A tryptophan lying exposed on a β-strand, with a pair of acidic side chains nearby, marks this site on a cadherin domain of human Cadherin-23. The binder is an antibody Fv. Every structure and effect described here comes from a computational prediction of the interface, and none has been measured.

The target sequence: HFFDTYLLISEDTPVGSSVTQLLAQDMDNDPLVFGVSGEEASRFFAVEPDTGVVWLRQPLDRETKSEFTVEFSVSDHQGVITRKVNIQVGDVNDNAPTF

The starting design: VH: QVQLVQSGAEVKKPGASVKVSCKASGYTFTNSSLNWMRQAPGQGLEWMGWIIPYAEFAKYADKFQGRVTFTLDTSISTAYMELSRLRSDDTAVYYCARLLRGTRTKDDYWGQGTLVTVSS VL: DVVMTQSPLSLPVTLGQPASISCRSSQSINPNQPLNLLHWYLQKPGQSPQLLIYKVSNRFSGVPDRFSGSGSGTDFTLKISRVEAEDVGVYYCMQIGVESATFGQGTKLEIK

This is the structural model for those sequences.
Amino acid sequence: HFFDTYLLISEDTPVGSSVTQLLAQDMDNDPLVFGVSGEEASRFFAVEPDTGVVWLRQPLDRETKSEFTVEFSVSDHQGVITRKVNIQVGDVNDNAPTF
Amino acid sequence: QVQLVQSGAEVKKPGASVKVSCKASGYTFTNSSLNWMRQAPGQGLEWMGWIIPYAEFAKYADKFQGRVTFTLDTSISTAYMELSRLRSDDTAVYYCARLLRGTRTKDDYWGQGTLVTVSS
Amino acid sequence: DVVMTQSPLSLPVTLGQPASISCRSSQSINPNQPLNLLHWYLQKPGQSPQLLIYKVSNRFSGVPDRFSGSGSGTDFTLKISRVEAEDVGVYYCMQIGVESATFGQGTKLEIK
Repeated sequence: HFFDTYLLISEDTPVGSSVTQLLAQDMDNDPLVFGVSGEEASRFFAVEPDTGVVWLRQPLDRETKSEFTVEFSVSDHQGVITRKVNIQVGDVNDNAPTF
Repeated sequence: QVQLVQSGAEVKKPGASVKVSCKASGYTFTNSSLNWMRQAPGQGLEWMGWIIPYAEFAKYADKFQGRVTFTLDTSISTAYMELSRLRSDDTAVYYCARLLRGTRTKDDYWGQGTLVTVSS
Repeated sequence: DVVMTQSPLSLPVTLGQPASISCRSSQSINPNQPLNLLHWYLQKPGQSPQLLIYKVSNRFSGVPDRFSGSGSGTDFTLKISRVEAEDVGVYYCMQIGVESATFGQGTKLEIK
């Protein structure tokens, strides 16, 4: 499965809020490890490895940066799947991406 | 198997602080958030906040802002909750827990609880 | 913060009869959304809370099929088809969401 290509997050979202949860299709109780790559993406977003919950680490400011292209990952015993998500900064939070 | 083992009961005077520990085993400690709850005698459960070790921050319920601090010692897989300026209505059993947020049923585990009694 | 309101707060039930517990949230909870989840816990006397139903309607491992959950939007229900002596305790609904988690006040189930 593919990620949704974009996610809308309010610039007013407080640091420490969960902003989405990465979902992997065909989960069969094998251990999954979720992640995020890139120095900028990692400064703003953290991914709970066991659950895929994505947390906001730094304040958002639409005038400074109105969008991010973030590479998320999910890995299992067979390999790693990555997807790029466009995260747009705006007035309302939107739905979770799906693998 | 996941376990959360908490420190023993404590008796404190008003105005003091208490620090409750929660030692985790059976999972990678830094891979999951940890929640703190309390329950006053005869009362319901109350969420105090969560700590998110992989993002290096904690979030506190509004009621506890300014009085509670969550910390970690990842070298021993232990979380701590410190509550300051104690008053008698802080008498409660305090719990640490992994609360379920995914589809995995094994991700919900509670510590045994720690009774903190605040009395003059 | 989300406010969770349970009713009734005290529920005396005859052994073998059905029981129903209501939970209302101050904000809509969509069961298909991953960030706002509704769970039910049972706290038996002298024990830590145990997860009973997760994500509105899914029974946790080892939970008997006489327990069921349903609901959508702001209104959620836990049902026990035939109450047994081991079902005594306090039932909590809990929402875990974007910024916080919140418990209902609890419903004390007793055999009368």

Numbering is sequential along each chain and follows no antibody scheme. Binder residues are labelled heavy or light, and unlabelled residues belong to the target.

The tryptophan is Trp55, and at the start heavy Trp50, heavy Ile52 and heavy Tyr54 of CDR-H2 gather around it. CDR-H1 hydrogen-bonds to the acidic pair, Glu48 and Asp50, while heavy Arg98 forms a salt bridge with Asp50. The light chain lies along the stretch from Pro14 to Gln21. Each variant is built on the working design, the best so far, and compared with it.

The first variant, heavy N31G/R104P with light G97D, ranks about the same. Heavy Gly31 gives up the asparagine's hold on Pro49 and Asp50, heavy Pro104 adds Pro31 to the existing Leu32 contact, and light Asp97 finds no steady partner. The pose shifts, trading CDR-H1 hydrogen bonds to Glu48 for a salt bridge from heavy Arg101. Gains and losses appear to cancel, and the starting design stays.

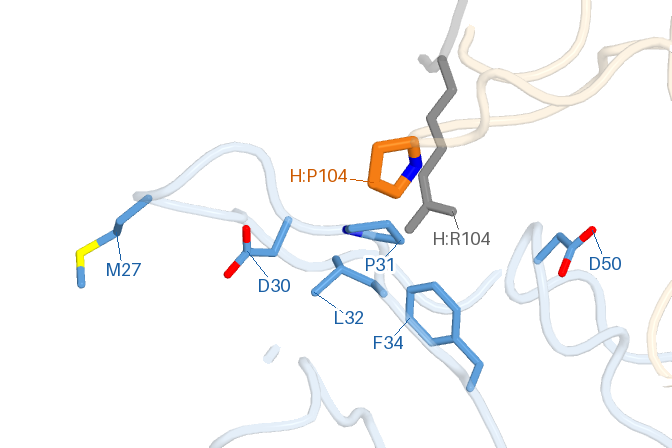
Heavy R104P, with the old side chain in gray, the new one in orange, and target residues including Pro31, Leu32 and Phe34 in blue. Dashes in these pictures mark polar contacts in a single prediction; some don't hold up in repeat predictions, and the text doesn't count them.

Heavy N31G/Y54D/R104P also leaves predicted affinity essentially unchanged. Heavy Tyr54 covers Ala46 through Pro49 and hydrogen-bonds to Trp55, whereas the aspartate only grazes Ala46 and Val47. Heavy Gly31 keeps the backbone bond to Asp50, and heavy Pro104 rests on Leu32 and Phe34. Either the tyrosine is worth less than its footprint suggests, or the new contacts compensate.

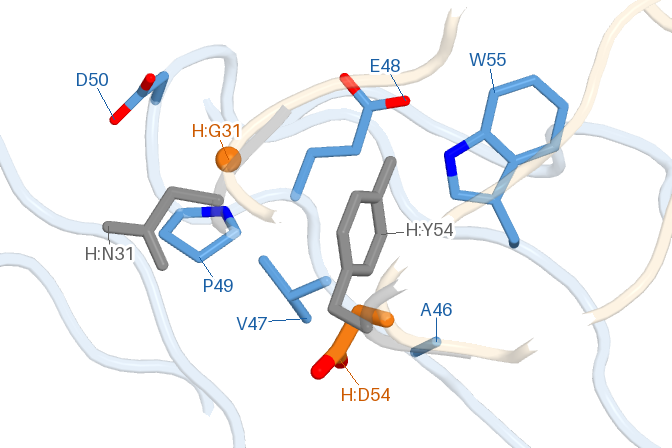
Heavy Y54D and N31G beside target Ala46 through Asp50 and Trp55.

Light E99R, in CDR-L3, ranks worse. The glutamate lies against Pro14, and with arginine there the Fv can no longer be placed reliably. That modest contact hardly explains the loss, though the charge reversal may be unwelcome.

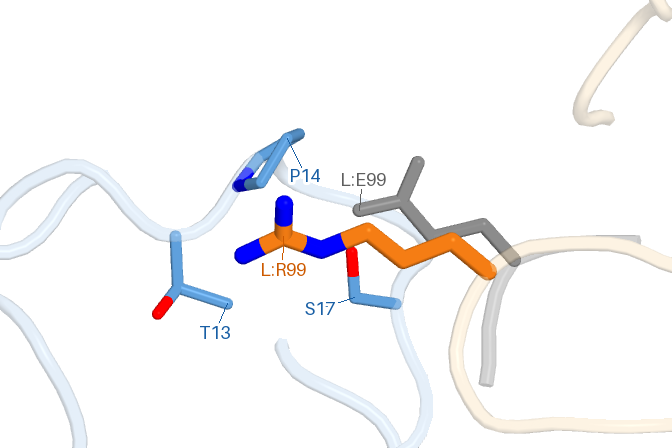
Light E99R near target Thr13, Pro14 and Ser17.

Heavy A55E with light Q33N is predicted to destabilize the complex. Heavy Ala55 sits against Arg57, while light Gln33 in CDR-L1 has no lasting contact. One might expect glutamate to pair with that arginine, but no dependable binding mode emerges. Lack of room is a possible cause, although the light substitution cannot be excluded.

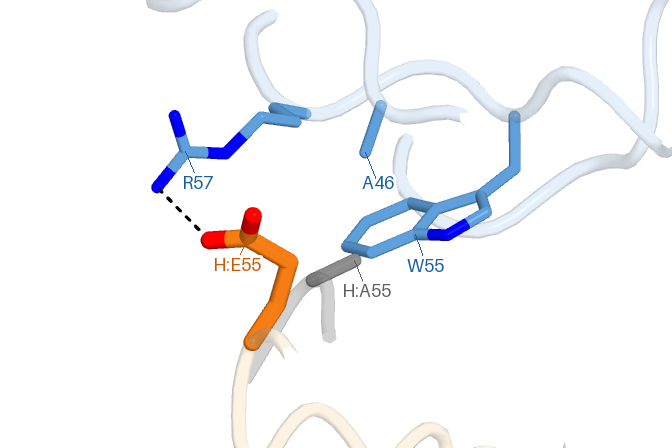
Heavy A55E with target Ala46, Trp55 and Arg57.

With heavy R104Y, in CDR-H3, the ranking holds level. Where the arginine touches Leu32, the tyrosine spreads over Leu23, Ala24, Leu32 and Phe34 and hydrogen-bonds to the Ala24 backbone. Heavy Arg101 meanwhile loses Val53. The ring suits this hydrophobic patch chemically, yet the wider contact brings no net benefit.

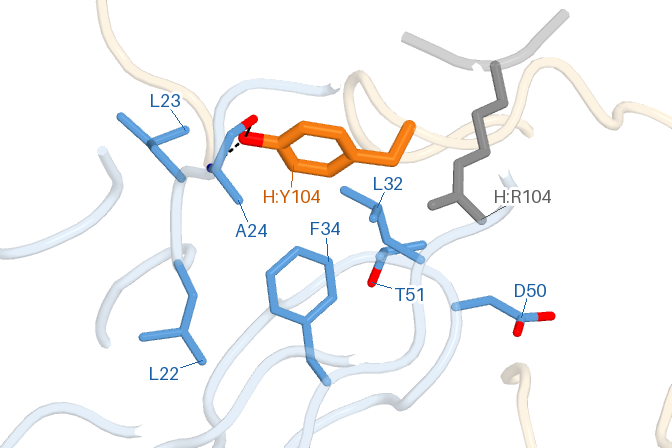
Heavy R104Y near target Leu23, Ala24, Leu32 and Phe34, with the old binder laid onto the new pose.

Predicted affinity falls with heavy F57Q/R104E. The pair removes a CDR-H2 ring from Gly16 and Arg57 and reverses the charge beside Leu32, leaving the pose uncertain. Since heavy position 104 accepts proline and tyrosine, I suspect the lost phenylalanine, but a new carboxylate near this acidic surface could also cost something.

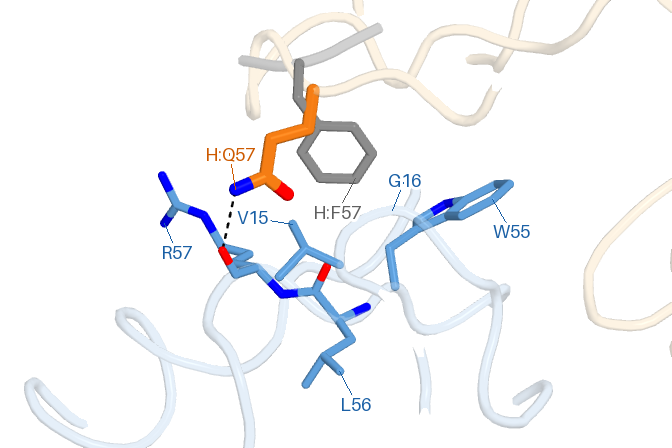
Heavy F57Q among target Val15, Gly16, Trp55 and Arg57.

Heavy S33Y with light E99W ranks far worse. Heavy Ser33 bonds to Glu48 through its backbone and light Glu99 touches Pro14, and once both become large aromatics there is no convincing docked arrangement. Crowding at the closely apposed CDR-H1 position is plausible, but the two effects cannot be separated.

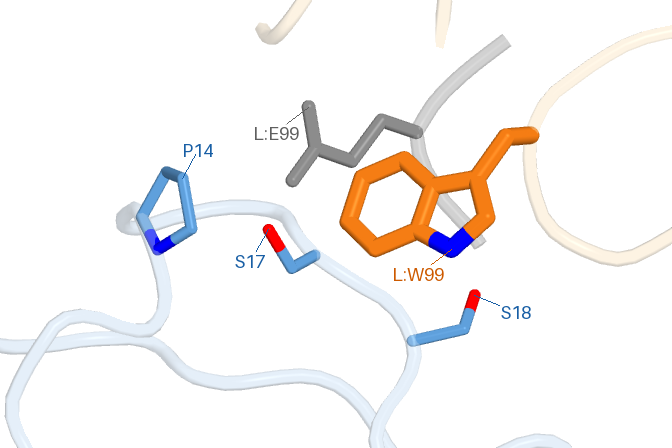
Light E99W near target Pro14, Ser17 and Ser18.

Heavy S33T is predicted to stabilize the complex. Threonine retains the backbone hydrogen bond to Glu48 and also engages that carboxylate with its hydroxyl, while light Val98 picks up Ser17. The β-branched side chain probably holds the hydroxyl in a useful orientation at little cost in bulk. This variant becomes the working design.

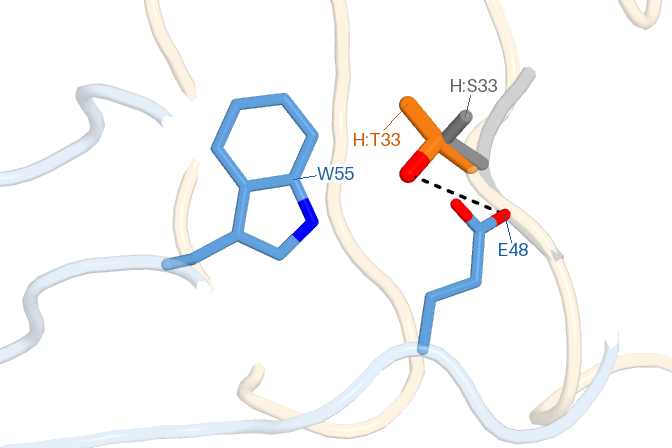
Heavy S33T with target Glu48 and Trp55.

On that background, heavy N31S/A55E makes predicted affinity fall sharply. In the working design, heavy Asn31 lies on Pro49 and bonds to Asp50 through both backbone and side chain, and heavy Ala55 just brushes Ala46 and Arg57. The variant has no trustworthy pose. Glutamate at heavy 55 is again a suspect, and the shorter serine may add to the damage by falling short of Asp50.

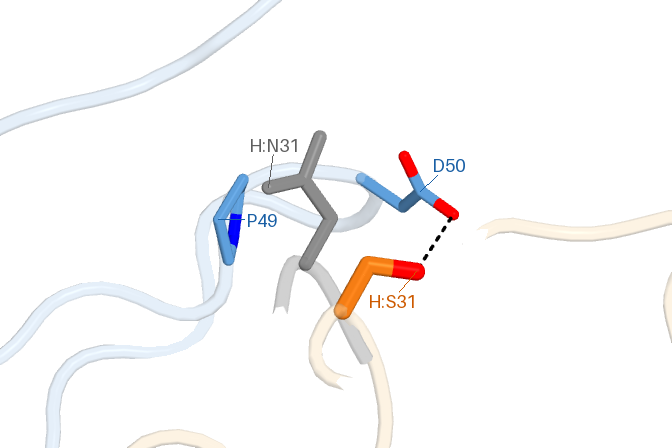
Heavy N31S beside target Pro49 and Asp50.

Heavy K106A makes no appreciable difference to the ranking. Neither lysine nor alanine at this CDR-H3 position contacts the target consistently, so the charge seems dispensable. The substitution is not kept.

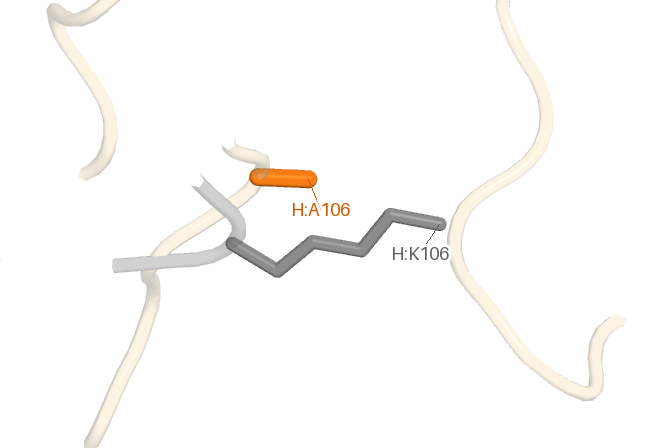
Heavy K106A, with no target residue close enough to be drawn.

Heavy N31D with light G97D/E99Y ranks better. The Fv settles into a different pose, in which light Tyr99 lies against Trp55 and hydrogen-bonds to Ser18, replacing the glutamate's contact with Pro14. Heavy Asp31 leaves Pro49 and Asp50 for Val33, and light Asp97 has no steady contact. Heavy Thr33 switches from Glu48 to Asp50, and heavy Ile52 moves from Trp55 to Glu48.

The tyrosine is an attractive explanation, offering a ring to the indole and a hydroxyl to the serine, but it is never tested alone. All three substitutions pass into the working design.

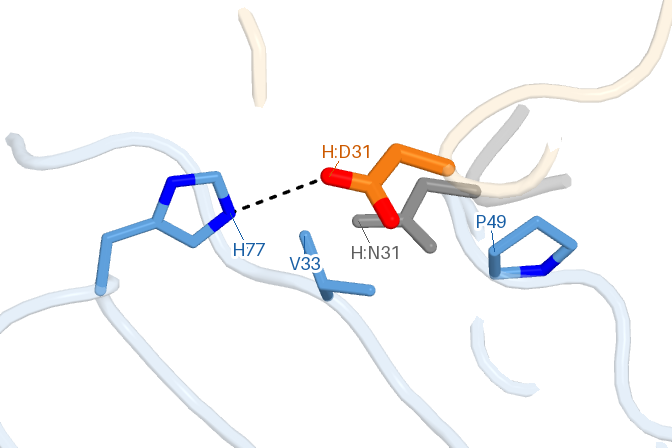
Heavy N31D near target Val33, Pro49 and His77, with the old binder laid onto the new pose.

Heavy R104Y, tried in this new pose, again leaves predicted affinity about where it was. The arginine now contacts Pro31 and Asp50 and bonds to the Leu32 backbone. Tyrosine instead covers Ala24, Leu32, Phe34 and Thr51, with hydrogen bonds to the Ala24 and Leu32 backbones. This looks like an even exchange, and the arginine stays.

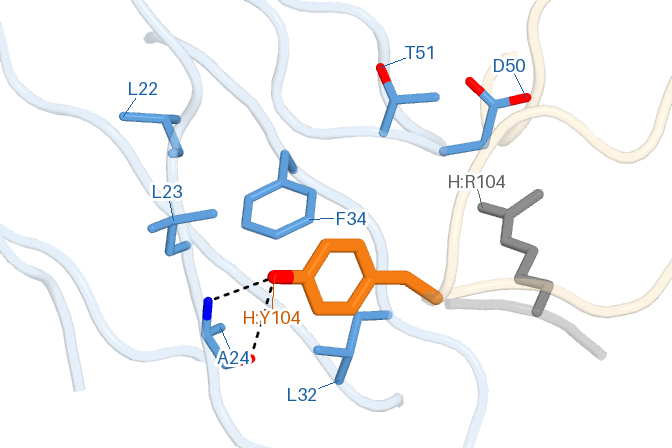
Heavy R104Y with target Ala24, Leu32, Phe34, Asp50 and Thr51.

With heavy Y54S/E56D, predicted affinity rises. Since the pose shifted, heavy Tyr54 has only a hydrogen bond to the Val47 backbone, and the serine replacing it merely skims Val47 and Pro49. Heavy Asp56 comes just within reach of Arg57, where the glutamate had no regular partner. The clearer gains are next door, as heavy Ile52 meets Val47 and heavy Ala55 meets Ala46. Shorter side chains may let CDR-H2 sit closer to the strand. Both substitutions are carried forward.

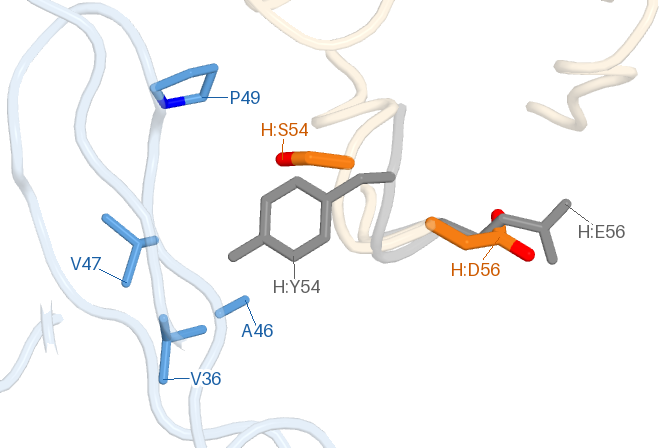
Heavy Y54S/E56D near target Val36, Ala46, Val47 and Pro49.

Heavy T33S/I52L with light Y99K is predicted to destabilize the complex severely. Heavy Ser33 loses the threonine's hydrogen bonds to Asp50, heavy Leu52 keeps Glu48 but loses Val47, and light Lys99 holds neither Ser18 nor Trp55. Light Leu35 gains Val53, evidently too little to compensate. With contacts eroding in CDR-H1, CDR-H2 and CDR-L3 together, no single substitution can be blamed.

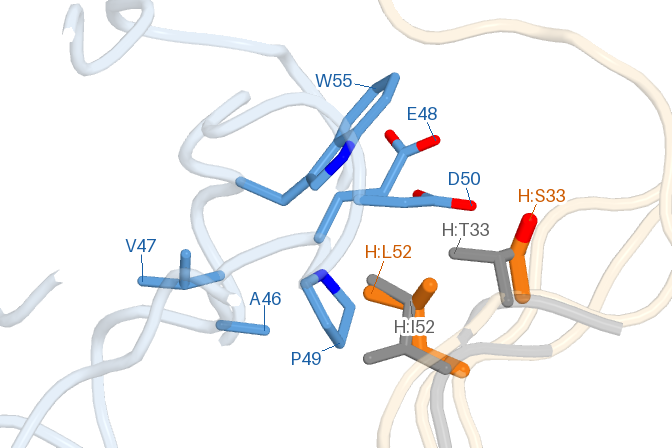
Heavy T33S/I52L beside target Ala46 through Asp50 and Trp55.

Heavy F57P/R101Y ranks far below the working design. Heavy Phe57 nestles among Ala46, Trp55 and Arg57, and heavy Arg101 forms a salt bridge with Glu48 while touching Thr51. Without them the prediction finds no secure placement. Proline removes the aromatic surface and may distort the loop, and tyrosine cannot supply the positive charge, so either could be responsible.

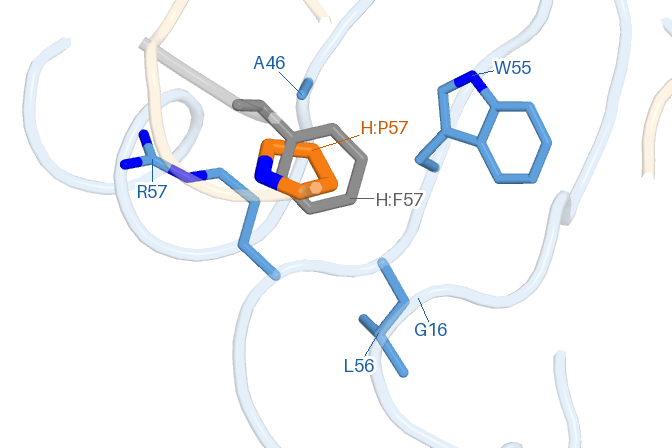
Heavy F57P among target Gly16, Ala46, Trp55 and Arg57.

The best design overall therefore carries heavy N31D/S33T/Y54S/E56D and light G97D/E99Y. It ranks far better than the start, and its interface is predicted with confidence.

Its sequence: VH: QVQLVQSGAEVKKPGASVKVSCKASGYTFTDSTLNWMRQAPGQGLEWMGWIIPSADFAKYADKFQGRVTFTLDTSISTAYMELSRLRSDDTAVYYCARLLRGTRTKDDYWGQGTLVTVSS VL: DVVMTQSPLSLPVTLGQPASISCRSSQSINPNQPLNLLHWYLQKPGQSPQLLIYKVSNRFSGVPDRFSGSGSGTDFTLKISRVEAEDVGVYYCMQIDVYSATFGQGTKLEIK

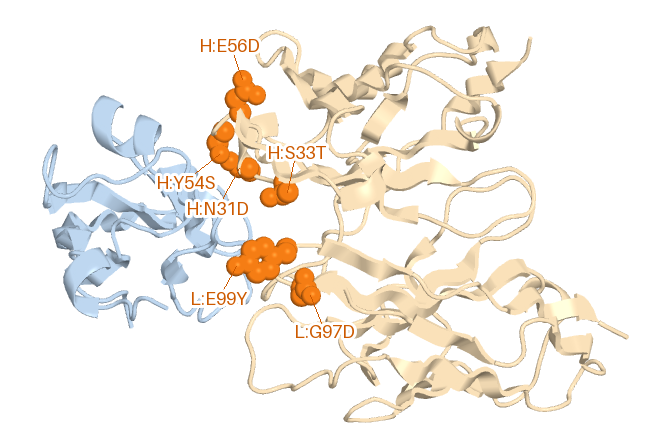
The whole final complex, with the target in pale blue, the binder in pale orange, and side chains that differ from the start as orange spheres.

What the predictions favor against this target is a largely aromatic enclosure for Trp55, with polar partners for the acidic pair beside it. Heavy Trp50, heavy Phe57 and light Tyr99 supply the rings, helped by light Val98 and heavy Lys59, and the tyrosine also bonds to Ser18. Glu48 is met by a positive charge at heavy 101 and a branched hydrophobic side chain at heavy 52. Asp50 takes hydrogen bonds from threonine at heavy 33, the only substitution shown to help on its own, albeit in the earlier pose. Short side chains at heavy 54 through 56 appear to suit the strand at Ala46 and Val47.

The predictions argue against a positive charge at light 99. On the weaker evidence of combined substitutions, they also disfavor glutamate at heavy 55, a bulky ring at heavy 33, and the loss of heavy Phe57 or heavy Arg101. Heavy 104 and 106 are more permissive, but neither wider packing around Leu32 nor removal of the lysine raises predicted affinity.